A binder for this site on the bacterial small ribosomal subunit protein uS7 faces a mixed chemical problem. A largely helical surface carries lysines and acidic residues, which are comfortable in water, close to methionine and aromatic rings, which prefer to be covered. One small protein has to suit both.

The target sequence is: MSRRKRDLTRSILPDAKYGSIDMARFINKLMRDGKKQLAERVFYNSVQQLSEKTNKDPRESFEEALGNIVPVMEVKSRRVGGSTYQVPVSVDPKRGKALAMRWIIAAADSKNGDMQTCLANELFDAFSKLGVSYKKREDVHKMAESNKAFSHFGW

The starting design, a helical minibinder of 75 residues, is: ESRVERLRRKLLEIINTVVRIFGEDIREDERGRRLIREMRRAARAAGSEEELRRLHREFVRGFRAFYARLQRRRQ

Structure prediction before any mutation:
């Protein structure tokens, strides 16, 4: 039996509670050791805490927090001859969301305390355009901007 | 403006641009402060195109090291 031609990307169903593909992707990135039910519990409780602080719908609060972290520019390393150069490039929205989710999870993971509370706090900081993940976004943009300036030397 | 003077001006502009973009983060980094000070001094004293191109490469390398330290602080 041959493997049928299938979409090389895996289909992601929207999350069961709010119907959001972005939430489903976030839960998958949060999950460890295949423990999806634990990741869902941590995530949904965190988003409920976020919603209470923002006084907004849980899904809207999450999507706004995530959107504030999505980068629009980054650098890519390029090897030319024996040298490595960093080139500023635009970030496509799907990759940008993936980066933002990764940064939020990493920021929450680096804090003391239970993961549910740490994630809620990082999401609220992101909603407010503050916090570790937002600073990461700013640093990535600053790196891209600096490397744009470097490319004009000698002209 | 001579070619040496043009390259000097552009190198100093690049250094100043990095200081503007990163602000307090680079000023609070001891090695970053030294990089800025030493590169400015060397750029002002440089007498040749080749020296200015070498200083540019040194600045970019030092800046990358600063950025790596900054990223570690964000973890």
């Amino acid at each position: 039996m041959s493997r049928r031609k299938r979409d090389l990307t895996r289909s992601i169903l929207p999350d069961a509670k709010y119907g959001s593909i972005d939430m489903a992707r976030f839960i998958n990135k949060l999950m460890r050791d295949g423990k999806k039910q634990l990741a869902e519990r941590v995530f949904y409780n965190s988003v409920q805490q976020l919603s209470e602080k923002t006084n907004k719908d849980p899904r809207e609060s999450f999507e706004e927090a995530l959107g504030n972290i999505v980068p629009v520019m980054e650098v890519k390393s390029r090897r030319v001859g024996g040298s490595t150069y960093q080139v500023p490039v635009s970030v496509d929205p799907k990759r940008g969301k993936a980066l933002a989710m990764r940064w939020i999870i990493a920021a929450a993971d680096s804090k003391n305390g239970d993961m549910q509370t740490c994630l809620a706090n990082e999401l609220f900081d992101a909603f407010s355009k503050l916090g570790v993940s937002y600073k990461k976004r700013e640093d990535v943009h600053k790196m891209a901007e600096s490397n744009k300036a470097f490319s004009h030397f000698g002209w | 403006e001579s070619r040496v003077e043009r390259l000097r001006r552009k190198l100093l502009e690049i250094i100043n641009t990095v200081v503007r973009i990163f602000g307090e983060d680079i000023r609070e980094d001891e090695r970053g402060r030294r990089l800025i000070r030493e590169m400015r001094r060397a750029a002002r004293a440089a007498g040749s195109e080749e020296e200015l191109r070498r200083l540019h490469r040194e600045f970019v390398r030092g800046f990358r090291a600063f950025y790596a330290r900054l990223q570690r602080r964000r973890q």

Structures and outcomes here are all computed, with a prediction rather than an assay deciding each result. Every substitution is made in the binder and compared with the working design, meaning the best one so far.

## Trial 1: Positions 21, 52, 60 and 67

Does combining Ile21 to Thr, Leu52 to His, Val60 to Ala and Tyr67 to Trp improve binding?

Result: No, predicted binding declines sharply, and the starting design stays.

In that design, Ile21 on helix 1 lies against the target's Lys142 and Glu145. On helix 4, Leu52 grazes target Phe153, Val60 meets Phe150, and Tyr67 rests on Asp139 and Met143 while hydrogen bonding to the Asp139 backbone. The variant cannot be placed reliably on the target. Lost hydrophobic surface may contribute, but no single substitution can be blamed.

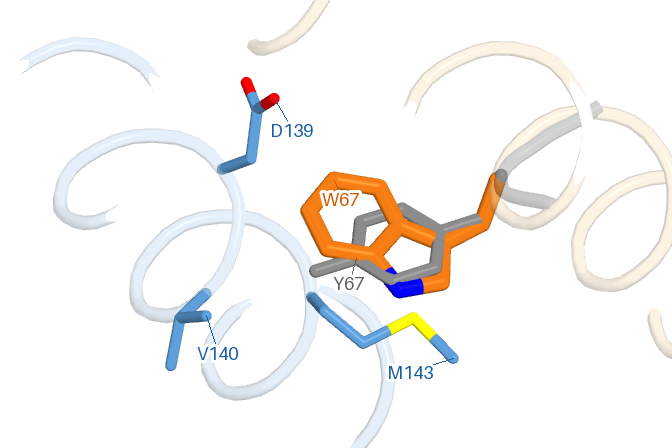
Tyr67 to Trp, overlaid on the earlier design's pose, with the old side chain gray, the new one orange and target Asp139, Val140 and Met143 blue. The close-ups each come from a single predicted structure, whose polar contacts are dashed; the discussion ignores those that don't recur across predictions.

## Trial 2: Isoleucine at 17

Does the Thr17 to Ile variant bind more tightly than the working design?

Result: No, modelled binding is much weaker, so threonine stays.

Thr17, on helix 1, only brushes the target's Ala149. Isoleucine packs against it, while on helix 4 Leu70 loses its packing on target Asp139 and Arg74 gains some. Pressing a larger branched group against Ala149 may shift how the binder sits.

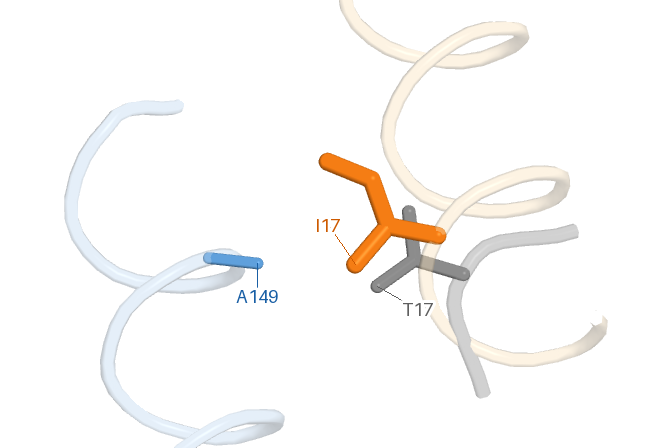
Thr17 to Ile beside target Ala149.

## Trial 3: Alanine at 74

What's the verdict on Arg74 to Ala?

Result: Strongly unfavourable, with much weaker predicted binding. Arginine stays.

Arg74, near the end of helix 4, forms a salt bridge with the target's Asp139 and lies against Lys135 despite their like charges. Alanine keeps no stable contact, and the binder's Tyr67 and Leu70 also stop packing on Asp139. The salt bridge probably helps hold this end of the helix down, outweighing the nearby repulsion.

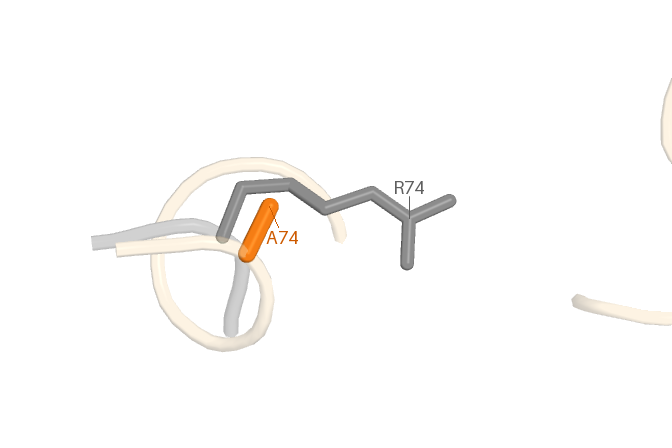
Arg74 to Ala, with the old binder overlaid on the new pose and no target residue near enough to draw.

## Trial 4: Phenylalanine at 11

Suppose Leu11 to Phe is introduced. What happens to binding?

Result: It is predicted to improve, and Phe11 joins the working design.

Both side chains reach from helix 1 to the target's Phe153, but a ring offers a broader face, which may suit an aromatic partner better. Nearby, binder Leu7 picks up target Gly154 and binder Ile14 picks up Ala149. The gain comes even though Leu70 loses its contact with target Asp139.

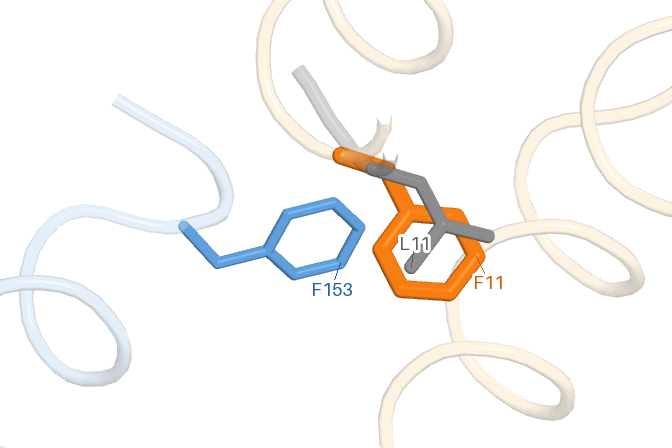
Leu11 to Phe beside target Phe153.

## Trial 5: Arginine at 21

How does Ile21 to Arg change affinity for the target?

Result: It lowers computed affinity greatly, so isoleucine stays.

Ile21 sits against the target's Lys142, Glu145 and Ser146. Arginine could in principle pair with the glutamate, but no dependable bound arrangement emerges. Charged residues have carbon stems too, and a compact nonpolar group may fit these better than a long cation beside Lys142.

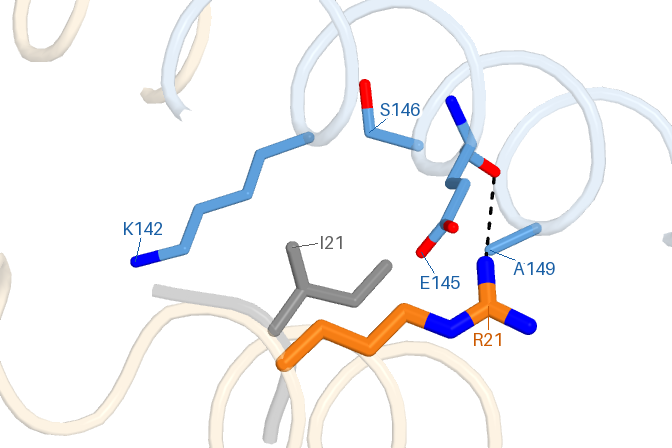
Ile21 to Arg near target Lys142, Glu145, Ser146 and Ala149.

## Trial 6: Isoleucine at 17, with Phe11

Is Thr17 to Ile likely to hurt the interaction now that Phe11 is present?

Result: Yes, it is predicted to hurt, and threonine is retained.

Isoleucine again turns a glancing touch on the target's Ala149 into packing, this time with no contacts changing elsewhere. The penalty is smaller than before, and the contacts alone do not explain it. In both backgrounds, an added contact fails to make a better design.

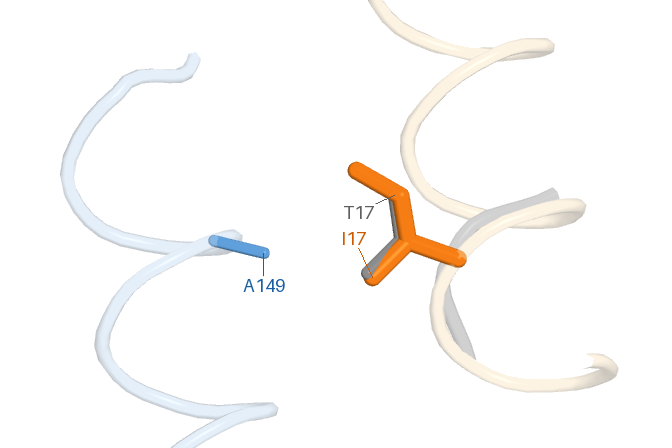
Thr17 to Ile next to target Ala149.

## Trial 7: Methionine at 7

Compared with the working design, does Leu7 to Met improve binding?

Result: No, predicted binding declines. Leucine stays.

Leu7, early in helix 1, touches the target's Phe153 and Gly154. Methionine keeps only Phe153, and binder Lys10 loses its hydrogen bond to the backbone of target Trp155. Branched leucine may steady the target's tail better than the more flexible methionine does.

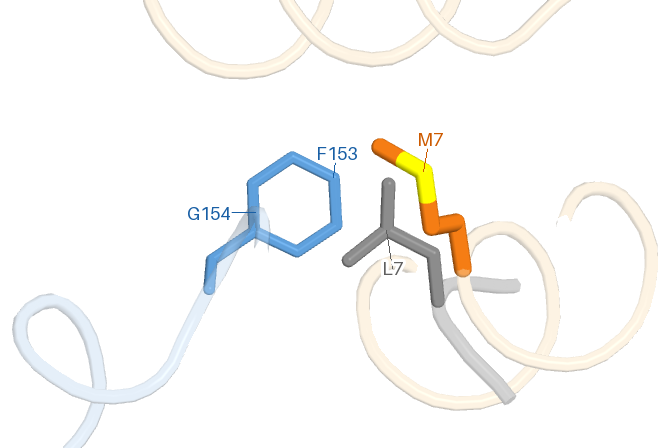
Leu7 to Met beside target Phe153 and Gly154.

## Trial 8: Leucine at 71

Does the Gln71 to Leu variant hold the target more tightly?

Result: No, modelled binding is far weaker, and the substitution is dropped.

From helix 4, Gln71 hydrogen bonds to the target's Lys136 and Asp139, a natural job for an amide that can both accept and donate. Leucine is similar in size but makes no lasting contact. The likely cost is giving up those bonds with nothing in exchange.

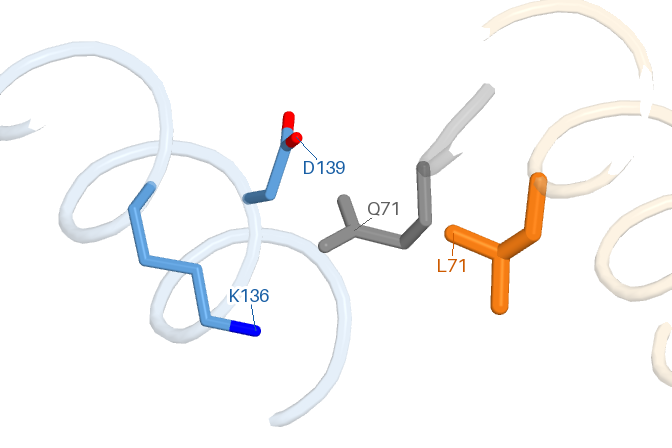
Gln71 to Leu near target Lys136 and Asp139.

## Trial 9: Phenylalanine at 56

What's the verdict on His56 to Phe?

Result: Favourable, as predicted binding improves. Phe56 is carried forward.

Either ring on helix 4 lies against the target's Phe150 and Phe153. Phenylalanine keeps the flat shape without histidine's polar nitrogens, plausibly a better match for such oily neighbours. Elsewhere, binder Arg53 replaces Lys10 in hydrogen bonding to the target's Trp155 backbone, Leu70 regains target Asp139, and Leu7 loses target Gly154.

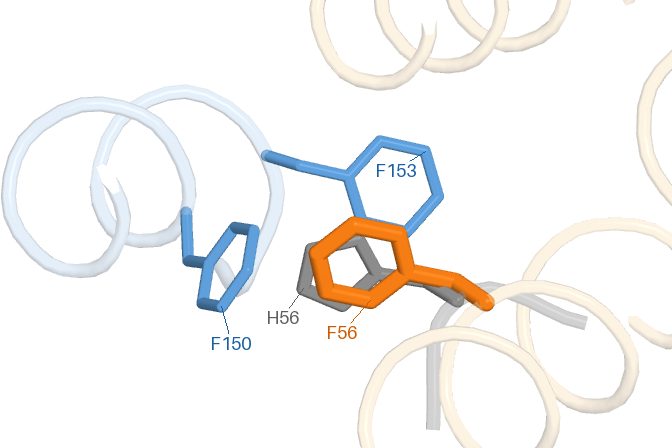
His56 to Phe beside target Phe150 and Phe153.

## Trial 10: Positions 14, 18, 20 and 22

Suppose Ile14 to Phe, Val18 to His, Arg20 to His and Phe22 to Lys arrive together. What happens to binding?

Result: It is expected to weaken greatly, and none is kept.

All sit on helix 1. In the working design, Ile14 covers the target's Ala149, Phe150 and Phe153, Val18 meets Phe150, Arg20 forms a salt bridge with Glu145, and Phe22 leans on Lys142. The variant has no trustworthy placement, so its contacts are unknown. Crowding, buried polarity, a lost salt bridge and charge repulsion are all possible, and this trial cannot separate them.

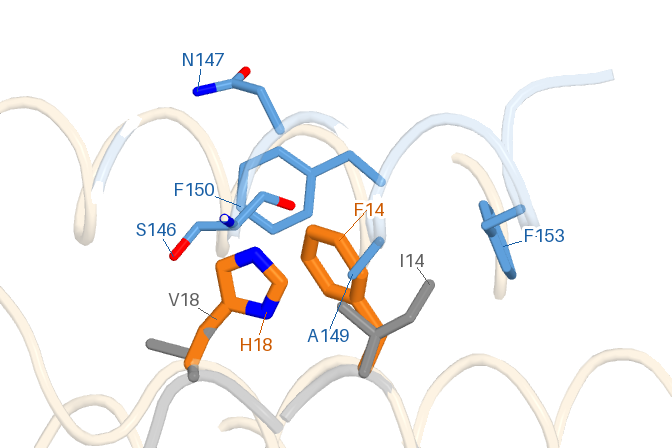
Ile14 to Phe and Val18 to His, overlaid on the earlier design's pose, near target Ser146, Asn147, Ala149, Phe150 and Phe153.

## Trial 11: Lysine at 17

How does Thr17 to Lys change affinity?

Result: Predicted affinity is about the same, and the working design keeps threonine.

Like threonine, lysine only skims the target's Ala149. Its flexible chain can probably turn toward water, whereas isoleucine presses on the target. Binder Arg53 loses its hydrogen bond to the target's Trp155 backbone at little apparent cost.

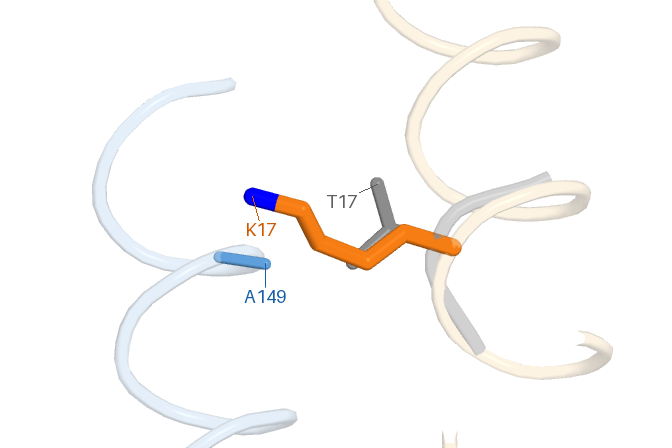
Thr17 to Lys beside target Ala149.

## Trial 12: Glycine at 22

Is Phe22 to Gly likely to hurt the interaction?

Result: Yes, computed binding weakens, so phenylalanine stays.

The ring's packing on the target's Lys142 gives way to a hydrogen bond from the glycine backbone. Binder Ile14 gains target His152, and Arg64 reaches target Gln86 and Asn147, but Tyr67 and Leu70 both let go of target Asp139. Removing the ring may resettle the binder away from that aspartate, and glycine also tends to loosen helices.

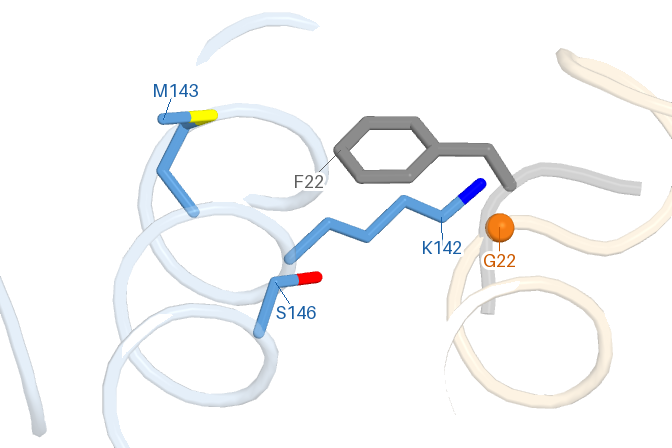
Phe22 to Gly near target Lys142, Met143 and Ser146.

## Trial 13: Positions 10, 27, 64 and 71

Does combining Lys10 to Arg, Arg27 to Glu, Arg64 to Tyr and Gln71 to Trp improve binding?

Result: Yes, predicted binding improves, and all four enter the working design.

On helix 4, Arg64 only grazes the target's Thr84, Tyr85 and Gln86, whereas tyrosine settles against Gln86, Met143 and Asn147 and hydrogen bonds to the last. Trp71 trades glutamine's hydrogen bonds for packing on target Trp103, Lys136, Asp139 and Val140, compensation that leucine does not supply. Binder Arg74 gains target Lys136, while Arg53 loses its bond to the Trp155 backbone.

Position 10 still only brushes target His152 and Phe153, and position 27, on helix 2, has no stable contact either way. The new rings are a tempting explanation, but neither is tested alone, so the credit belongs to the set.

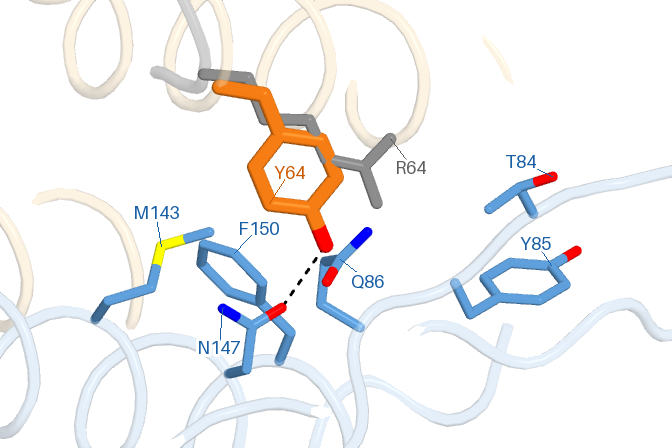
Arg64 to Tyr among target Thr84, Tyr85, Gln86, Met143, Asn147 and Phe150.

## Trial 14: Isoleucine at 56

Does the Phe56 to Ile variant bind more tightly?

Result: No, modelled binding is weaker. Phenylalanine stays.

Phe56 now contacts the target's Phe150, Phe153 and Trp155, and isoleucine misses Phe150. Binder Val60 gains target Tyr85, but Phe11, Arg53 and Arg57 lose their respective contacts with target Phe153, Gly154 and Trp155. Hydrophobicity alone seems insufficient here without the reach of a ring.

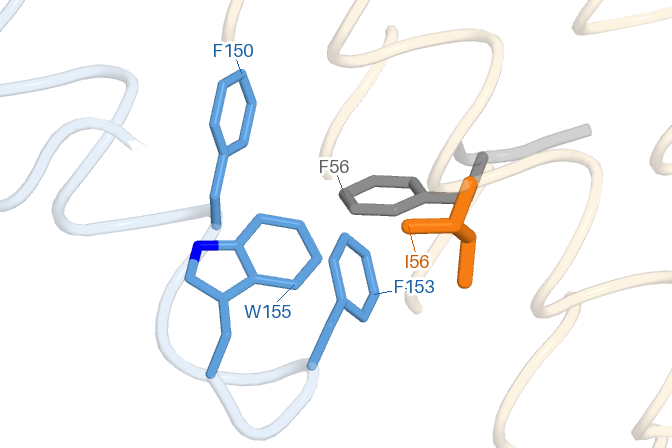
Phe56 to Ile beside target Phe150, Phe153 and Trp155.

## Trial 15: Proline at 56

What's the verdict on Phe56 to Pro?

Result: Very unfavourable, with far weaker predicted binding. It is not kept.

Proline likewise keeps the target's Phe153 and Trp155 and loses Phe150. Contacts shift widely: among other changes, binder Asp25 gains a salt bridge to target Lys142, while Leu7 leaves Phe153 and Leu70 leaves Asp139. Proline lacks the backbone NH that a helix relies on, so distortion of helix 4 may explain why it fares worse than isoleucine.

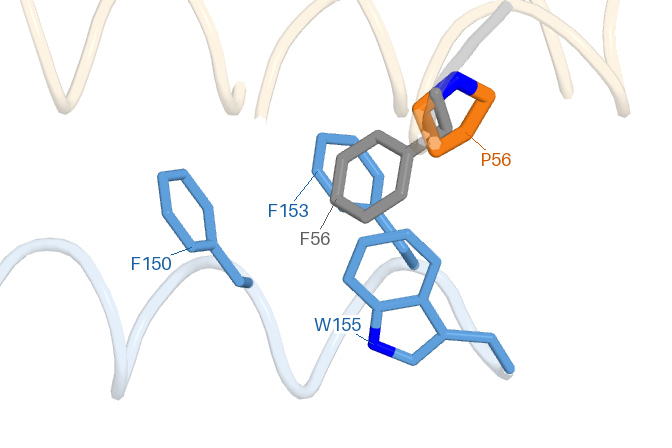
Phe56 to Pro beside target Phe150, Phe153 and Trp155.

## Trial 16: Tyrosine at 70

Suppose Leu70 to Tyr is introduced. What happens to binding?

Result: It is predicted to weaken, so leucine stays.

On helix 4, tyrosine preserves leucine's packing on the target's Asp139 and adds hydrogen bonds to Asp139 and Lys142. Binder Arg74 also gains packing on Asp139, but Tyr67 loses its own, and Trp71 parts from target Trp103. The larger side chain may win its bonds by displacing its neighbours.

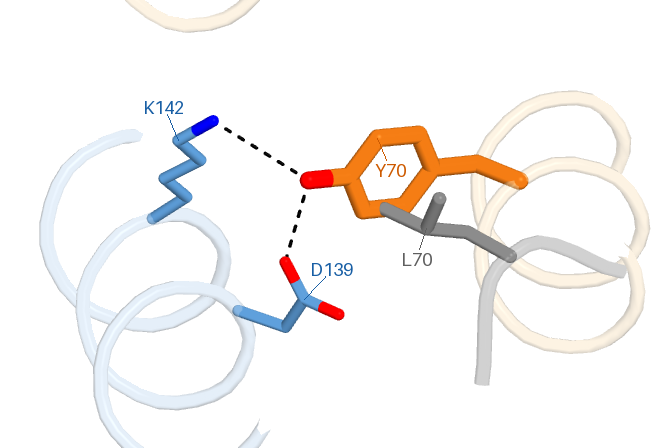
Leu70 to Tyr near target Asp139 and Lys142.

## What this target wants

The best design overall comes from trial 13 and is predicted to bind far better than the start, with a confidently modelled interface. It carries Lys10 to Arg, Leu11 to Phe, Arg27 to Glu, His56 to Phe, Arg64 to Tyr and Gln71 to Trp.

Its sequence is: ESRVERLRRRFLEIINTVVRIFGEDIEEDERGRRLIREMRRAARAAGSEEELRRLFREFVRGFYAFYARLWRRRQ

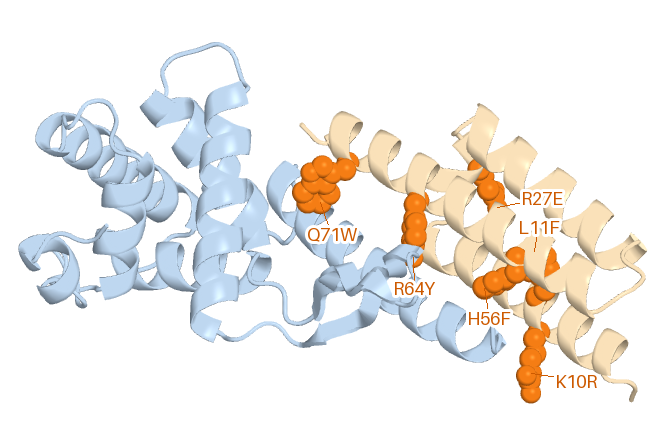
The whole final complex, with the target pale blue, the binder pale orange and side chains that differ from the start as orange spheres.

The predictions favor a nonpolar cover, built from helices 1 and 4, over the target's Phe150, Phe153 and Trp155. Phenylalanines at binder positions 11 and 56 have the clearest support, since each helps alone. Leu7, Ile14, Val18, Phe59, Val60 and Phe63 complete that surface, while Ile21 and Phe22 supply hydrophobic packing around target Lys142.

Around the target's Asp139, the predictions favor a mixture from the binder: a salt bridge from Arg74, a hydrogen bond and packing from Tyr67, and modestly sized leucine at 70. Tyr64 and Trp71 extend the interface toward target Gln86 and Trp103, though their support comes only as part of a group.

The binder changes to avoid are methionine at 7, isoleucine at 17, arginine at 21, glycine at 22, leucine at 71, alanine at 74 and losing the aromatic ring at 56, especially to proline. Tyrosine at 70 belongs with them, and suggests that a new hydrogen bond should be weighed against the packing it disturbs.